Researcher: Which surface of Staphylococcus aureus urease subunit gamma does this antibody Fv cover?

The target sequence is: MHFTQREQDKLMIVVAAEVARRRKARGLKLNHPEALALISDELLEGARDGKTVAELMSYGRQILNKEDVMDGVEHMITDIEIEATFPDGTKLITVHHPIV

The starting design is: VH: EVQLLESGGGLVQPGGSLRLSCAASGFTSGYYRDSWVRQAPGKGLEWVSSIRSSDGSTYYADSVKGRFTISRDNSKNTLYLQMNSLRAEDTAVYYCARQFYSGGGNRYNSDVWGQGTTVTVSS VL: QAVLTQPASLSASPGASASLTCTLRSGISANAENIYWYQQKPGSPPQYLLRYLSERLKQQGSGVPSRFSGSKDASANAGILLISGLQSEDEADYYCMIELDGVKVFGGGTKLTVL

Predicted structure:
């Protein structure tokens, strides 16, 4: 059985997020792709955990602080848009300025 | 291990000024956020002001905006709170606190708090 | 309406568990917020206990026993501090705190009595 492209993309987010978590645990500041993957994975897991779109838009701003990322990354990530599966269907999550 | 010590409290008349200091000793790796938090006699905690070590951004409670100024002297490892136009409701024990900023979700991190310095605003 | 509401007092027996609640006002979801907990004993400064955003994003304070834990009750819009195996030294005031765009807001505190 082969994964679809959508399934492969989600798997890459999970793997990239785990790499980012390990680097953060070592005290390293995250670069742009690492920060993006970690926040995106938390949004996907939050949707599966039953958080609403409204809750995830706030939750997504609580995951990483400016101090967690390399200088300037907070400005490179202005919005995160990700499609997630909820109990009542697939919905788009948009988190504005996720790193504060 | 970081230790914080507040000073500069005292008795002052309404409209007066005081400058509180918070001397930090010990090493902090990485970034931190320093805060002033006050507690009126028999009351709960009230956040007053914060400053970030990363970019010097400052934040104030509405009750003190325009009257209080937070600052740091990095060469002395000292946090300051300049309090102007003092009022009776500013009477409290003032704590400084440092929130450590580590990169690890599995590491235990802590805020460190000083012992407090008492400010009394009375005629 | 206060941003964070805590009961003024709570009593529990030694060896039992205490569940301290921190209810967020309407318009702010506890399920979405990073909730910090502090302990203060009489005559002493506050001490950080833990923070809880989710099971994947939580942190225990340095030296804080594992019998202290955080959780949330989404139906009550509340954060929960659970203290299991209560000991007499757990008698203290407990505060919750959240951060809203750089501004910190404390709850009113709960006095825990261990009888």
């Amino acid at each position: 059985m082969h994964f679809t492209q959508r399934e492969q993309d989600k798997l890459m987010i999970v793997v990239a997020a785990e790499v980012a978590r390990r680097r953060k645990a070592r005290g390293l500041k995250l670069n742009h792709p690492e920060a993006l993957a970690l926040i995106s994975d938390e949004l996907l897991e939050g949707a599966r955990d039953g958080k609403t779109v409204a809750e995830l838009m706030s939750y997504g701003r609580q995951i990483l602080n400016k101090e967690d990322v390399m200088d300037g990354v907070e400005h490179m990530i202005t919005d995160i848009e990700i499609e997630a599966t909820f109990p009542d269907g697939t919905k788009l999550i948009t988190v504005h300025h996720p790193i504060v | 291990e970081v230790q914080l010590l507040e000073s500069g409290g005292g008795l002052v008349q309404p409209g007066g000024s005081l400058r509180l200091s918070c001397a930090a000793s010990g090493f902090t790796s990485g970034y931190y956020r320093d805060s002033w938090v006050r507690q009126a006699p028999g009351k709960g905690l009230e956040w007053v002001s914060s400053i970030r070590s990363s970019d010097g951004s400052t934040y104030y409670a509405d009750s003190v905006k325009g009257r209080f100024t937070i600052s740091r002297d990095n060469s002395k490892n000292t946090l300051y709170l300049q309090m102007n136009s003092l009022r009776a409701e500013d009477t409290a024990v003032y704590y400084c606190a440092r929130q450590f900023y580590s990169g690890g979700g599995n590491r235990y991190n802590s805020d460190v708090w000083g012992q407090g310095t008492t400010v009394t605003v009375s005629s | 309406q206060a941003v964070l509401t805590q009961p003024a007092s709570l009593s529990a027996s030694p060896g039992a568990s205490a569940s301290l609640t921190c209810t967020l006002r309407s318009g702010i979801s506890a399920n979405a917020e990073n909730i910090y907990w502090y302990q203060q004993k009489p005559g002493s400064p506050p001490q950080y206990l833990l923070r809880y955003l989710s099971e994947r994003l939580k942190q225990q304070g340095s030296g804080v026993p594992s019998r202290f834990s955080g959780s949330k009750d989404a139906s009550a819009n509340a954060g929960i501090l659970l203290i299991s195996g209560l000991q007499s030294e757990d008698e203290a005031d407990y505060y919750c705190m959240i951060e809203l765009d750089g501004v910190k807001v404390f709850g009113g505190g709960t006095k825990l009595t261990v009888l």

Modeller: A largely helical patch with adjoining loops, rich in charged residues. The light chain lies over target E42, D49 and the stretch from E55 to I63, while the heavy chain meets target K29, N65 to E67, and V100. Numbering is sequential along each chain, without an antibody scheme. Every structure and outcome here is a computed prediction, and none is a laboratory measurement.

Researcher: Does heavy G103Q strengthen the binder's hold on the target?

Modeller: No, predicted binding stays roughly where it was. Glycine and glutamine at this CDR-H3 position both only graze target G27, so the added side chain finds no real partner. The starting design remains the current lead.

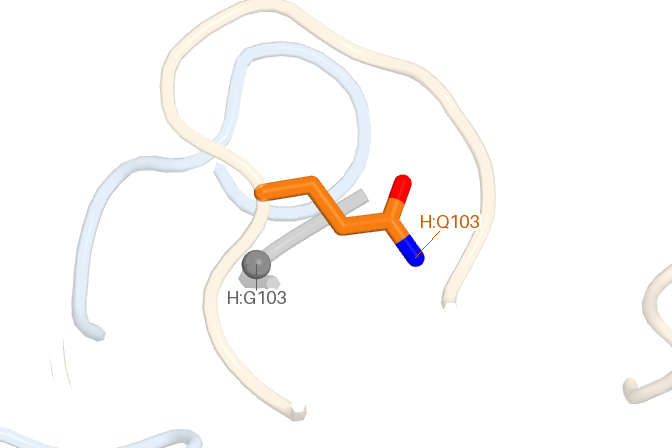
Heavy G103Q, with the old binder laid onto the new pose, the old side chain gray and the new orange; target residues, blue in close-ups, are too distant to draw. In every panel, a dashed line is a polar contact in that particular model; the text counts only contacts that most of the models share.

Researcher: Does light N31S leave binding intact?

Modeller: No, it impairs predicted binding. The CDR-L1 asparagine rests against target K51 and E55 and hydrogen-bonds to E55. Serine keeps the bond without the packing, and light S54 loses its hydrogen bond to target Y59. Either loss may contribute.

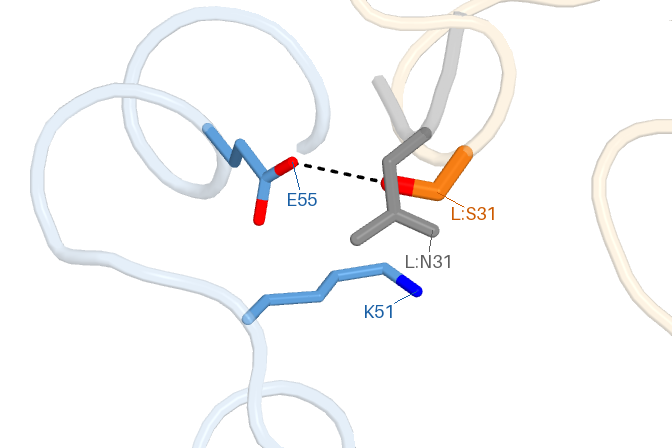
Light N31S with target K51 and E55.

Researcher: Is the heavy R52K variant a poorer binder than the current lead?

Modeller: Yes, it is predicted to be poorer. Both CDR-H2 side chains are positive and hydrogen-bond to the backbone of target V100, so the direct contacts don't explain the drop. Elsewhere, heavy Y31 comes away from target K29.

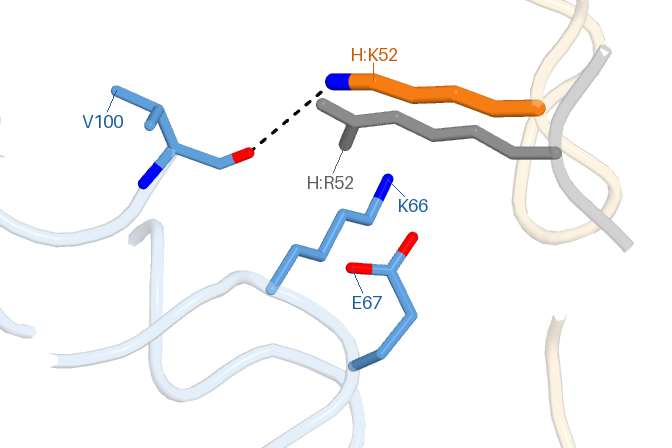
Heavy R52K with target K66, E67 and V100.

Researcher: Is light R56K likely to gain or lose affinity?

Modeller: It is predicted to lose affinity. This CDR-L2 arginine forms salt bridges with target E42 and D49 and lies against E45. Lysine pairs with target E18 instead and presses against the positive R21. Charge alone seems insufficient to hold this acidic patch, which suits arginine's longer reach and broad tip.

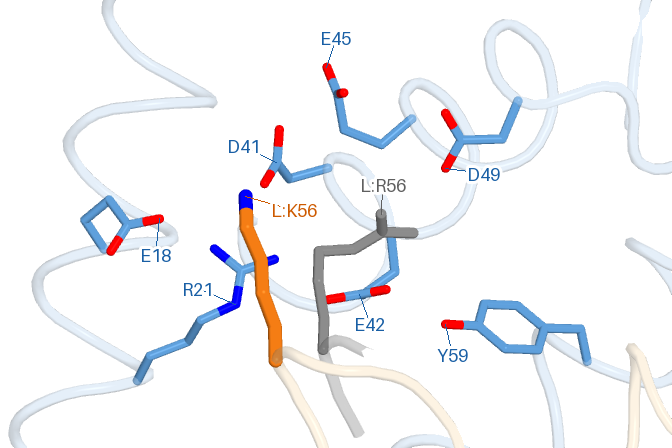
Light R56K with target E18, R21, E42, E45 and D49.

Researcher: In what direction, if any, would light G102Q move binding?

Modeller: Upward, in the prediction. The CDR-L3 glycine has no lasting target contact, and glutamine only brushes target V100. Light E33 also gains a hydrogen bond to target Q62, so the benefit may be indirect. This variant becomes the current lead.

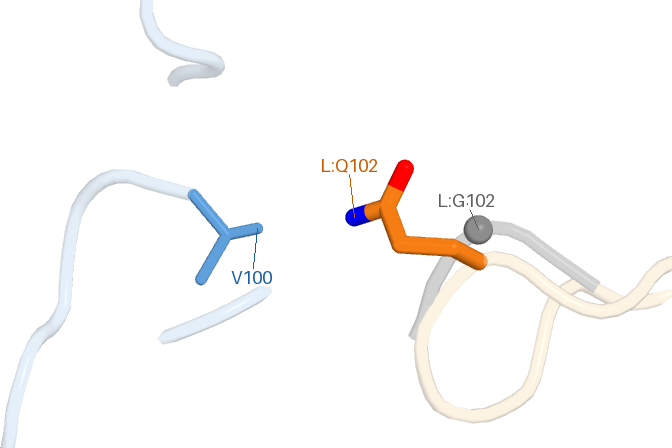
Light G102Q with target V100.

Researcher: Does light E33Y strengthen the hold?

Modeller: Yes, it strengthens modelled binding and is carried forward. The CDR-L1 glutamate hydrogen-bonds to target S58 and Q62, whereas tyrosine packs against both. Neighbouring light N34 also gains hydrogen bonds to the side chain and backbone of target Q62. The ring probably covers this helix face better and helps seat the loop.

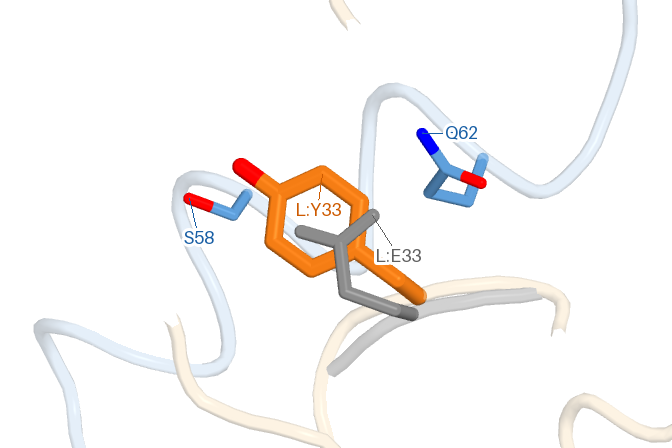
Light E33Y with target S58 and Q62.

Researcher: Does light R56H leave binding intact?

Modeller: No, computed binding is impaired. Arginine's salt bridges to target E42 and D49 vanish, and histidine makes no consistent contact. Shorter and mostly uncharged, it seems ill suited to spanning those carboxylates.

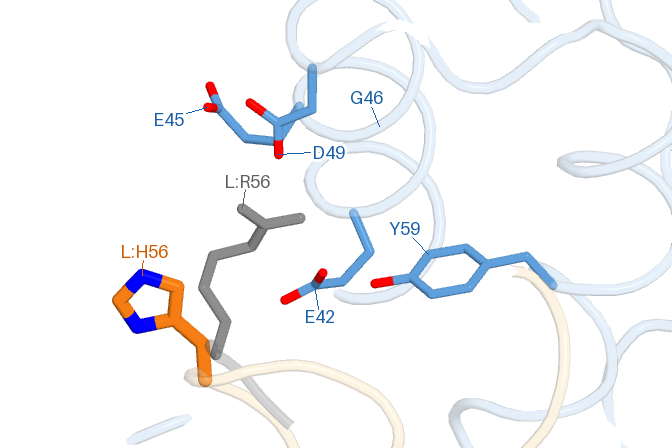
Light R56H with target E42, E45 and D49.

Researcher: On the current lead, does heavy R52K make a poorer binder?

Modeller: Yes, a poorer one is predicted again. Arginine here has a salt bridge with target E67 as well as its bond to the V100 backbone. Lysine keeps only the latter and sits near target K66, where like charges may repel.

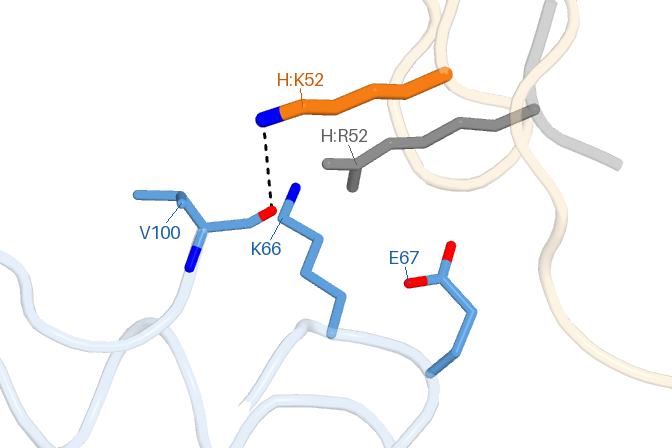
Heavy R52K with target K66, E67 and V100.

Researcher: Would heavy Y31D + heavy Y101F + heavy N106G + light R56Y gain or lose affinity?

Modeller: Likely neither; predicted affinity holds. Heavy D31 replaces packing against target K29 with a salt bridge, though it nears the acidic D71. Heavy F101 keeps tyrosine's packing but loses the hydrogen bond to target N65, and heavy position 106 stays peripheral. Light Y56 gives up the salt bridges to target E42 and D49. Gains and losses may cancel, but this trial cannot separate them. The set is not kept.

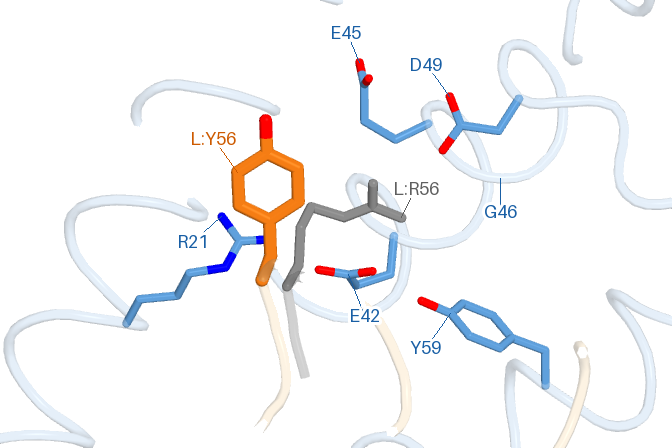
Light R56Y with target R21, E42, E45 and D49.

Researcher: Which way, if any, does light N31S move binding now?

Modeller: Predicted binding stays put. Serine again keeps the hydrogen bond to target E55 and sheds the packing. The earlier penalty apparently depends on the surrounding design. The current lead keeps asparagine.

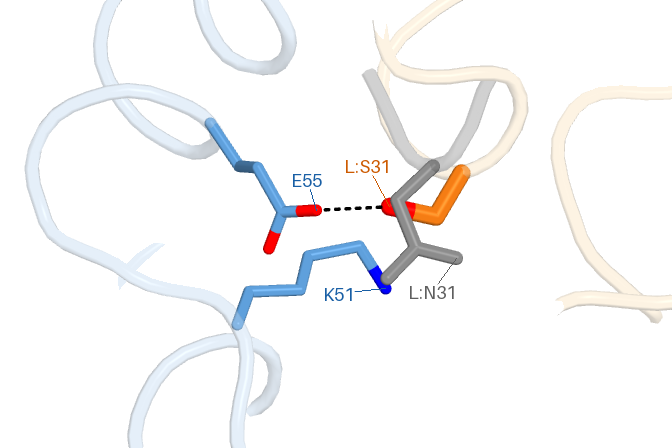
Light N31S with target K51 and E55.

Researcher: Does heavy Y101Q strengthen the hold?

Modeller: No, modelled binding is roughly unchanged. The CDR-H3 tyrosine lies against target N65 and E67 and hydrogen-bonds to N65, while glutamine merely skims target R26 and G27. New contacts, including a hydrogen bond from heavy Y31 to target K29, may compensate. Tyrosine stays.

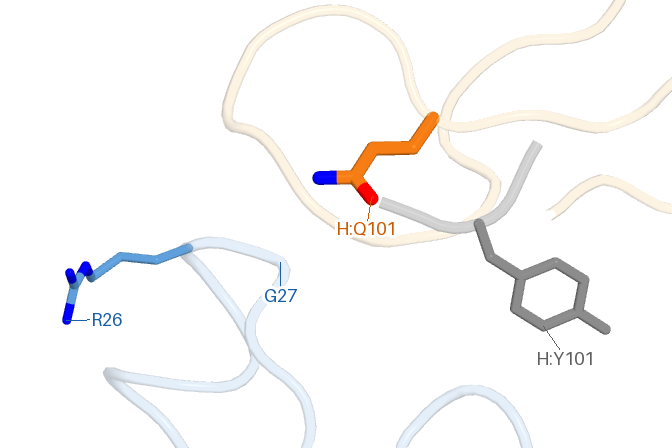
Heavy Y101Q, with the old binder laid onto the new pose, beside target R26 and G27.

Researcher: Does heavy Y31D + heavy Q99K + heavy Y101F + heavy Y108P leave binding intact?

Modeller: Yes, and it slightly improves predicted binding, making this the current lead. Heavy D31 in CDR-H1 forms a salt bridge with target K29 and still touches E67. Heavy F101 covers target N65 and E67 without tyrosine's hydrogen bond. Heavy K99 newly grazes target N65, and heavy position 108 has no stable contact before or after. The salt bridge is a plausible contributor, but no mutation is isolated.

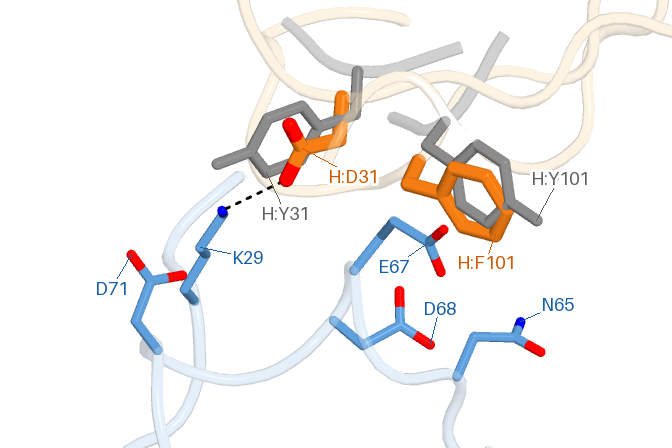
Heavy Y101F + heavy Y31D with target K29, N65, E67, D68 and D71.

Researcher: Is light N31Y + light A32I + light N34S + light Q102F a poorer binder?

Modeller: No, it is predicted to be equivalent. Light Y31 extends its packing from target E55 to K51, L56 and Y59, and light F102 settles against target V100. However, light I32 leaves target E55 while keeping S58 and Y59, and light S34 loses the hydrogen bonds to target Q62. Extra packing may offset lost polar contacts. The current lead stands.

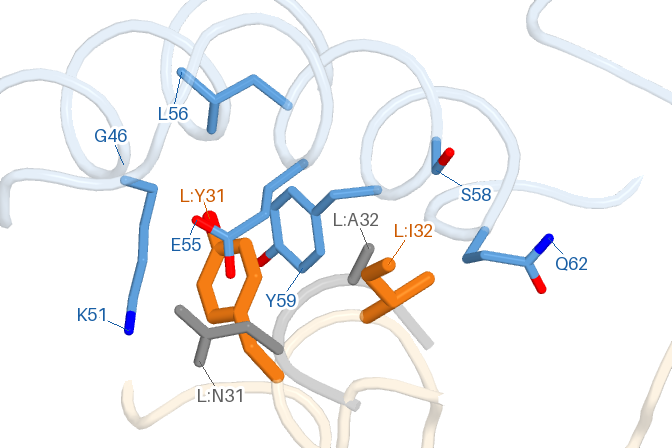
Light A32I + light N31Y with target K51, E55, L56, S58 and Y59.

Researcher: Is heavy K99Q + light N31S + light Y33E + light R56Y likely to gain or lose affinity?

Modeller: A large loss is predicted. Light Y56 abandons the salt bridges to target E42 and D49, and light E33 trades ring packing on target S58 and Q62 for a hydrogen bond to S58. Light S31 swaps packing for a bond to target E55, and heavy Q99 loses a faint contact with target N65. Weakening light positions 33 and 56 together could explain the drop, though the individual shares are unknown.

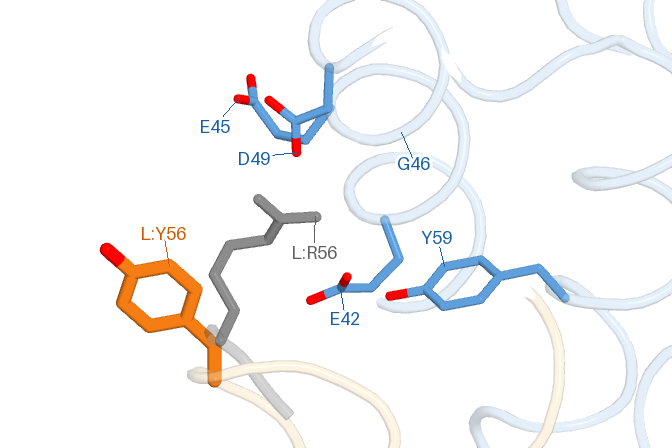
Light R56Y with target E42, E45 and D49.

Researcher: In what direction would heavy F101Y + heavy R107K + light N31G + light A32V move binding?

Modeller: Downward, as modelled. Heavy Y101 and light V32 keep their predecessors' contacts, and heavy K107 gains packing along target A25 to G27. But light G31 no longer rests on target E55, and light Y33 comes off target S58. A less settled CDR-L1 is one possible cause, which cannot be assigned to a single mutation.

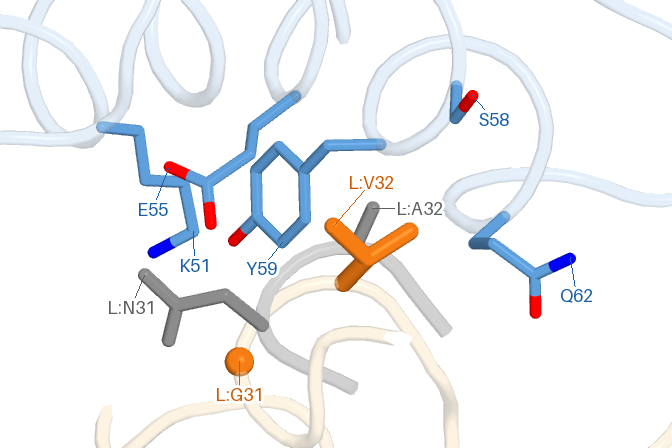
Light A32V + light N31G with target K51, E55, S58, Y59 and Q62.

Researcher: Does light N31L strengthen the hold?

Modeller: No, predicted binding stays about level. Leucine leans on target E55 just as asparagine does, suggesting that a polar group is optional here in this design. It is not adopted.

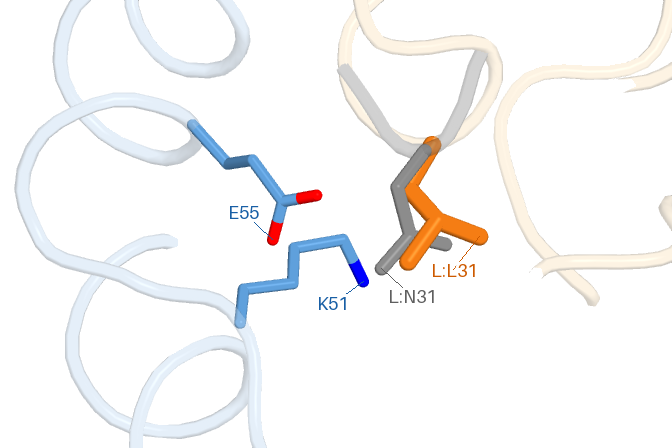
Light N31L with target K51 and E55.

Researcher: Does heavy F101L leave binding intact?

Modeller: Yes, computed binding is essentially untouched. Leucine keeps contact with target E67 but loses N65, while heavy R52 gains a salt bridge with target E67. The ring appears dispensable, although the current lead retains it.

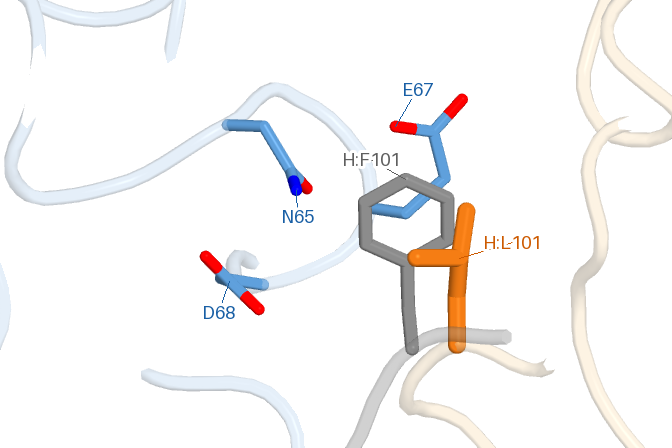
Heavy F101L with target N65, E67 and D68.

Researcher: Is the heavy F101Y variant a poorer binder?

Modeller: No, an equivalent binder is expected. Both rings lie against target N65 and E67, and the restored hydroxyl adds no hydrogen bond. Phenylalanine stays.

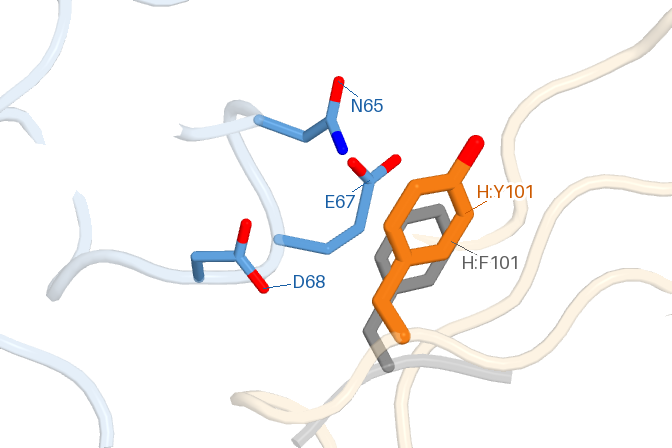
Heavy F101Y with target N65, E67 and D68.

Researcher: Would heavy T58I + heavy K99R + heavy D111E + light V103K gain or lose affinity?

Modeller: Likely neither; modelled affinity holds. Of the old residues, only heavy K99 even brushes the target, at N65, and none of the replacements engages it consistently. Light D101 loses its salt bridge with target R61, perhaps balanced by light N31 gaining contacts with target K51 and E55. The set is not kept.

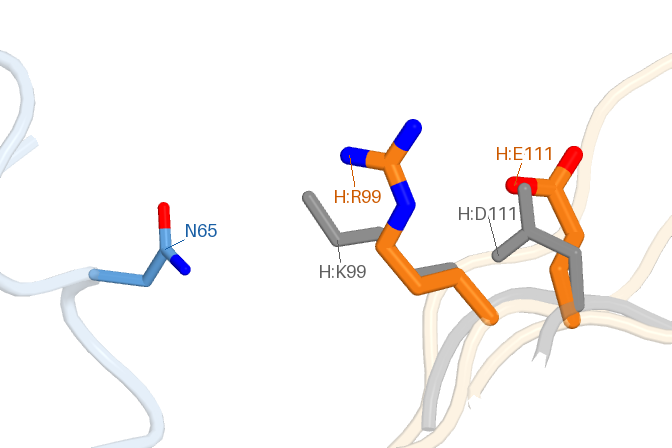
Heavy K99R + heavy D111E with target N65.

Researcher: Which design is best overall?

Modeller: The one carrying light G102Q + light E33Y + heavy Y31D + heavy Q99K + heavy Y101F + heavy Y108P. It is predicted to bind far better than the start, and its interface is modelled with confidence.

Its sequence is: VH: EVQLLESGGGLVQPGGSLRLSCAASGFTSGDYRDSWVRQAPGKGLEWVSSIRSSDGSTYYADSVKGRFTISRDNSKNTLYLQMNSLRAEDTAVYYCARKFFSGGGNRPNSDVWGQGTTVTVSS VL: QAVLTQPASLSASPGASASLTCTLRSGISANAYNIYWYQQKPGSPPQYLLRYLSERLKQQGSGVPSRFSGSKDASANAGILLISGLQSEDEADYYCMIELDQVKVFGGGTKLTVL

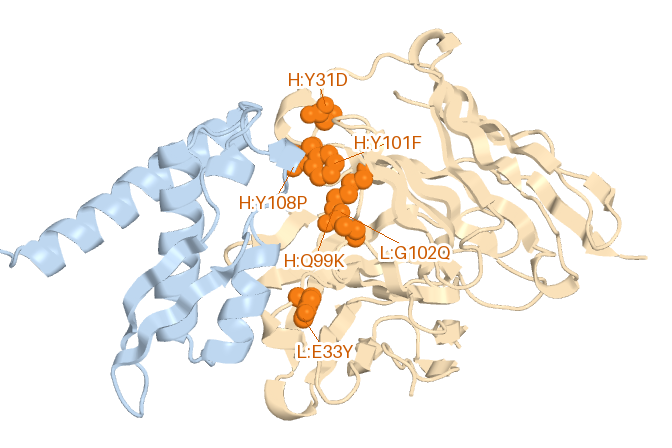
The whole final complex, with the target pale blue, the binder pale orange and side chains that differ from the start as orange spheres.

Researcher: What does this target want from a binder?

Modeller: On the light chain, the predictions favor tyrosine at 33 over target S58 and Q62, with light N34 hydrogen-bonding alongside, and arginine at 56 to pair with target E42 and D49. They prefer glutamine to glycine at light 102, for unclear reasons. Light A32, L53 and L57 supply nonpolar packing around target Y59 and I63.

On the heavy chain, they favor arginine over lysine at 52, although its contacts vary. Heavy D31, R33 and D55 offer opposite charges to target K29, E67 and K66 respectively, but no trial isolates their worth. Heavy 101 accepts several side chains, as does light 31 in the improved designs.

The predictions argue against lysine at heavy 52, lysine or histidine at light 56, and above all the combination that removes both light Y33 and light R56. Keeping a charge does not guarantee keeping its partners on this surface.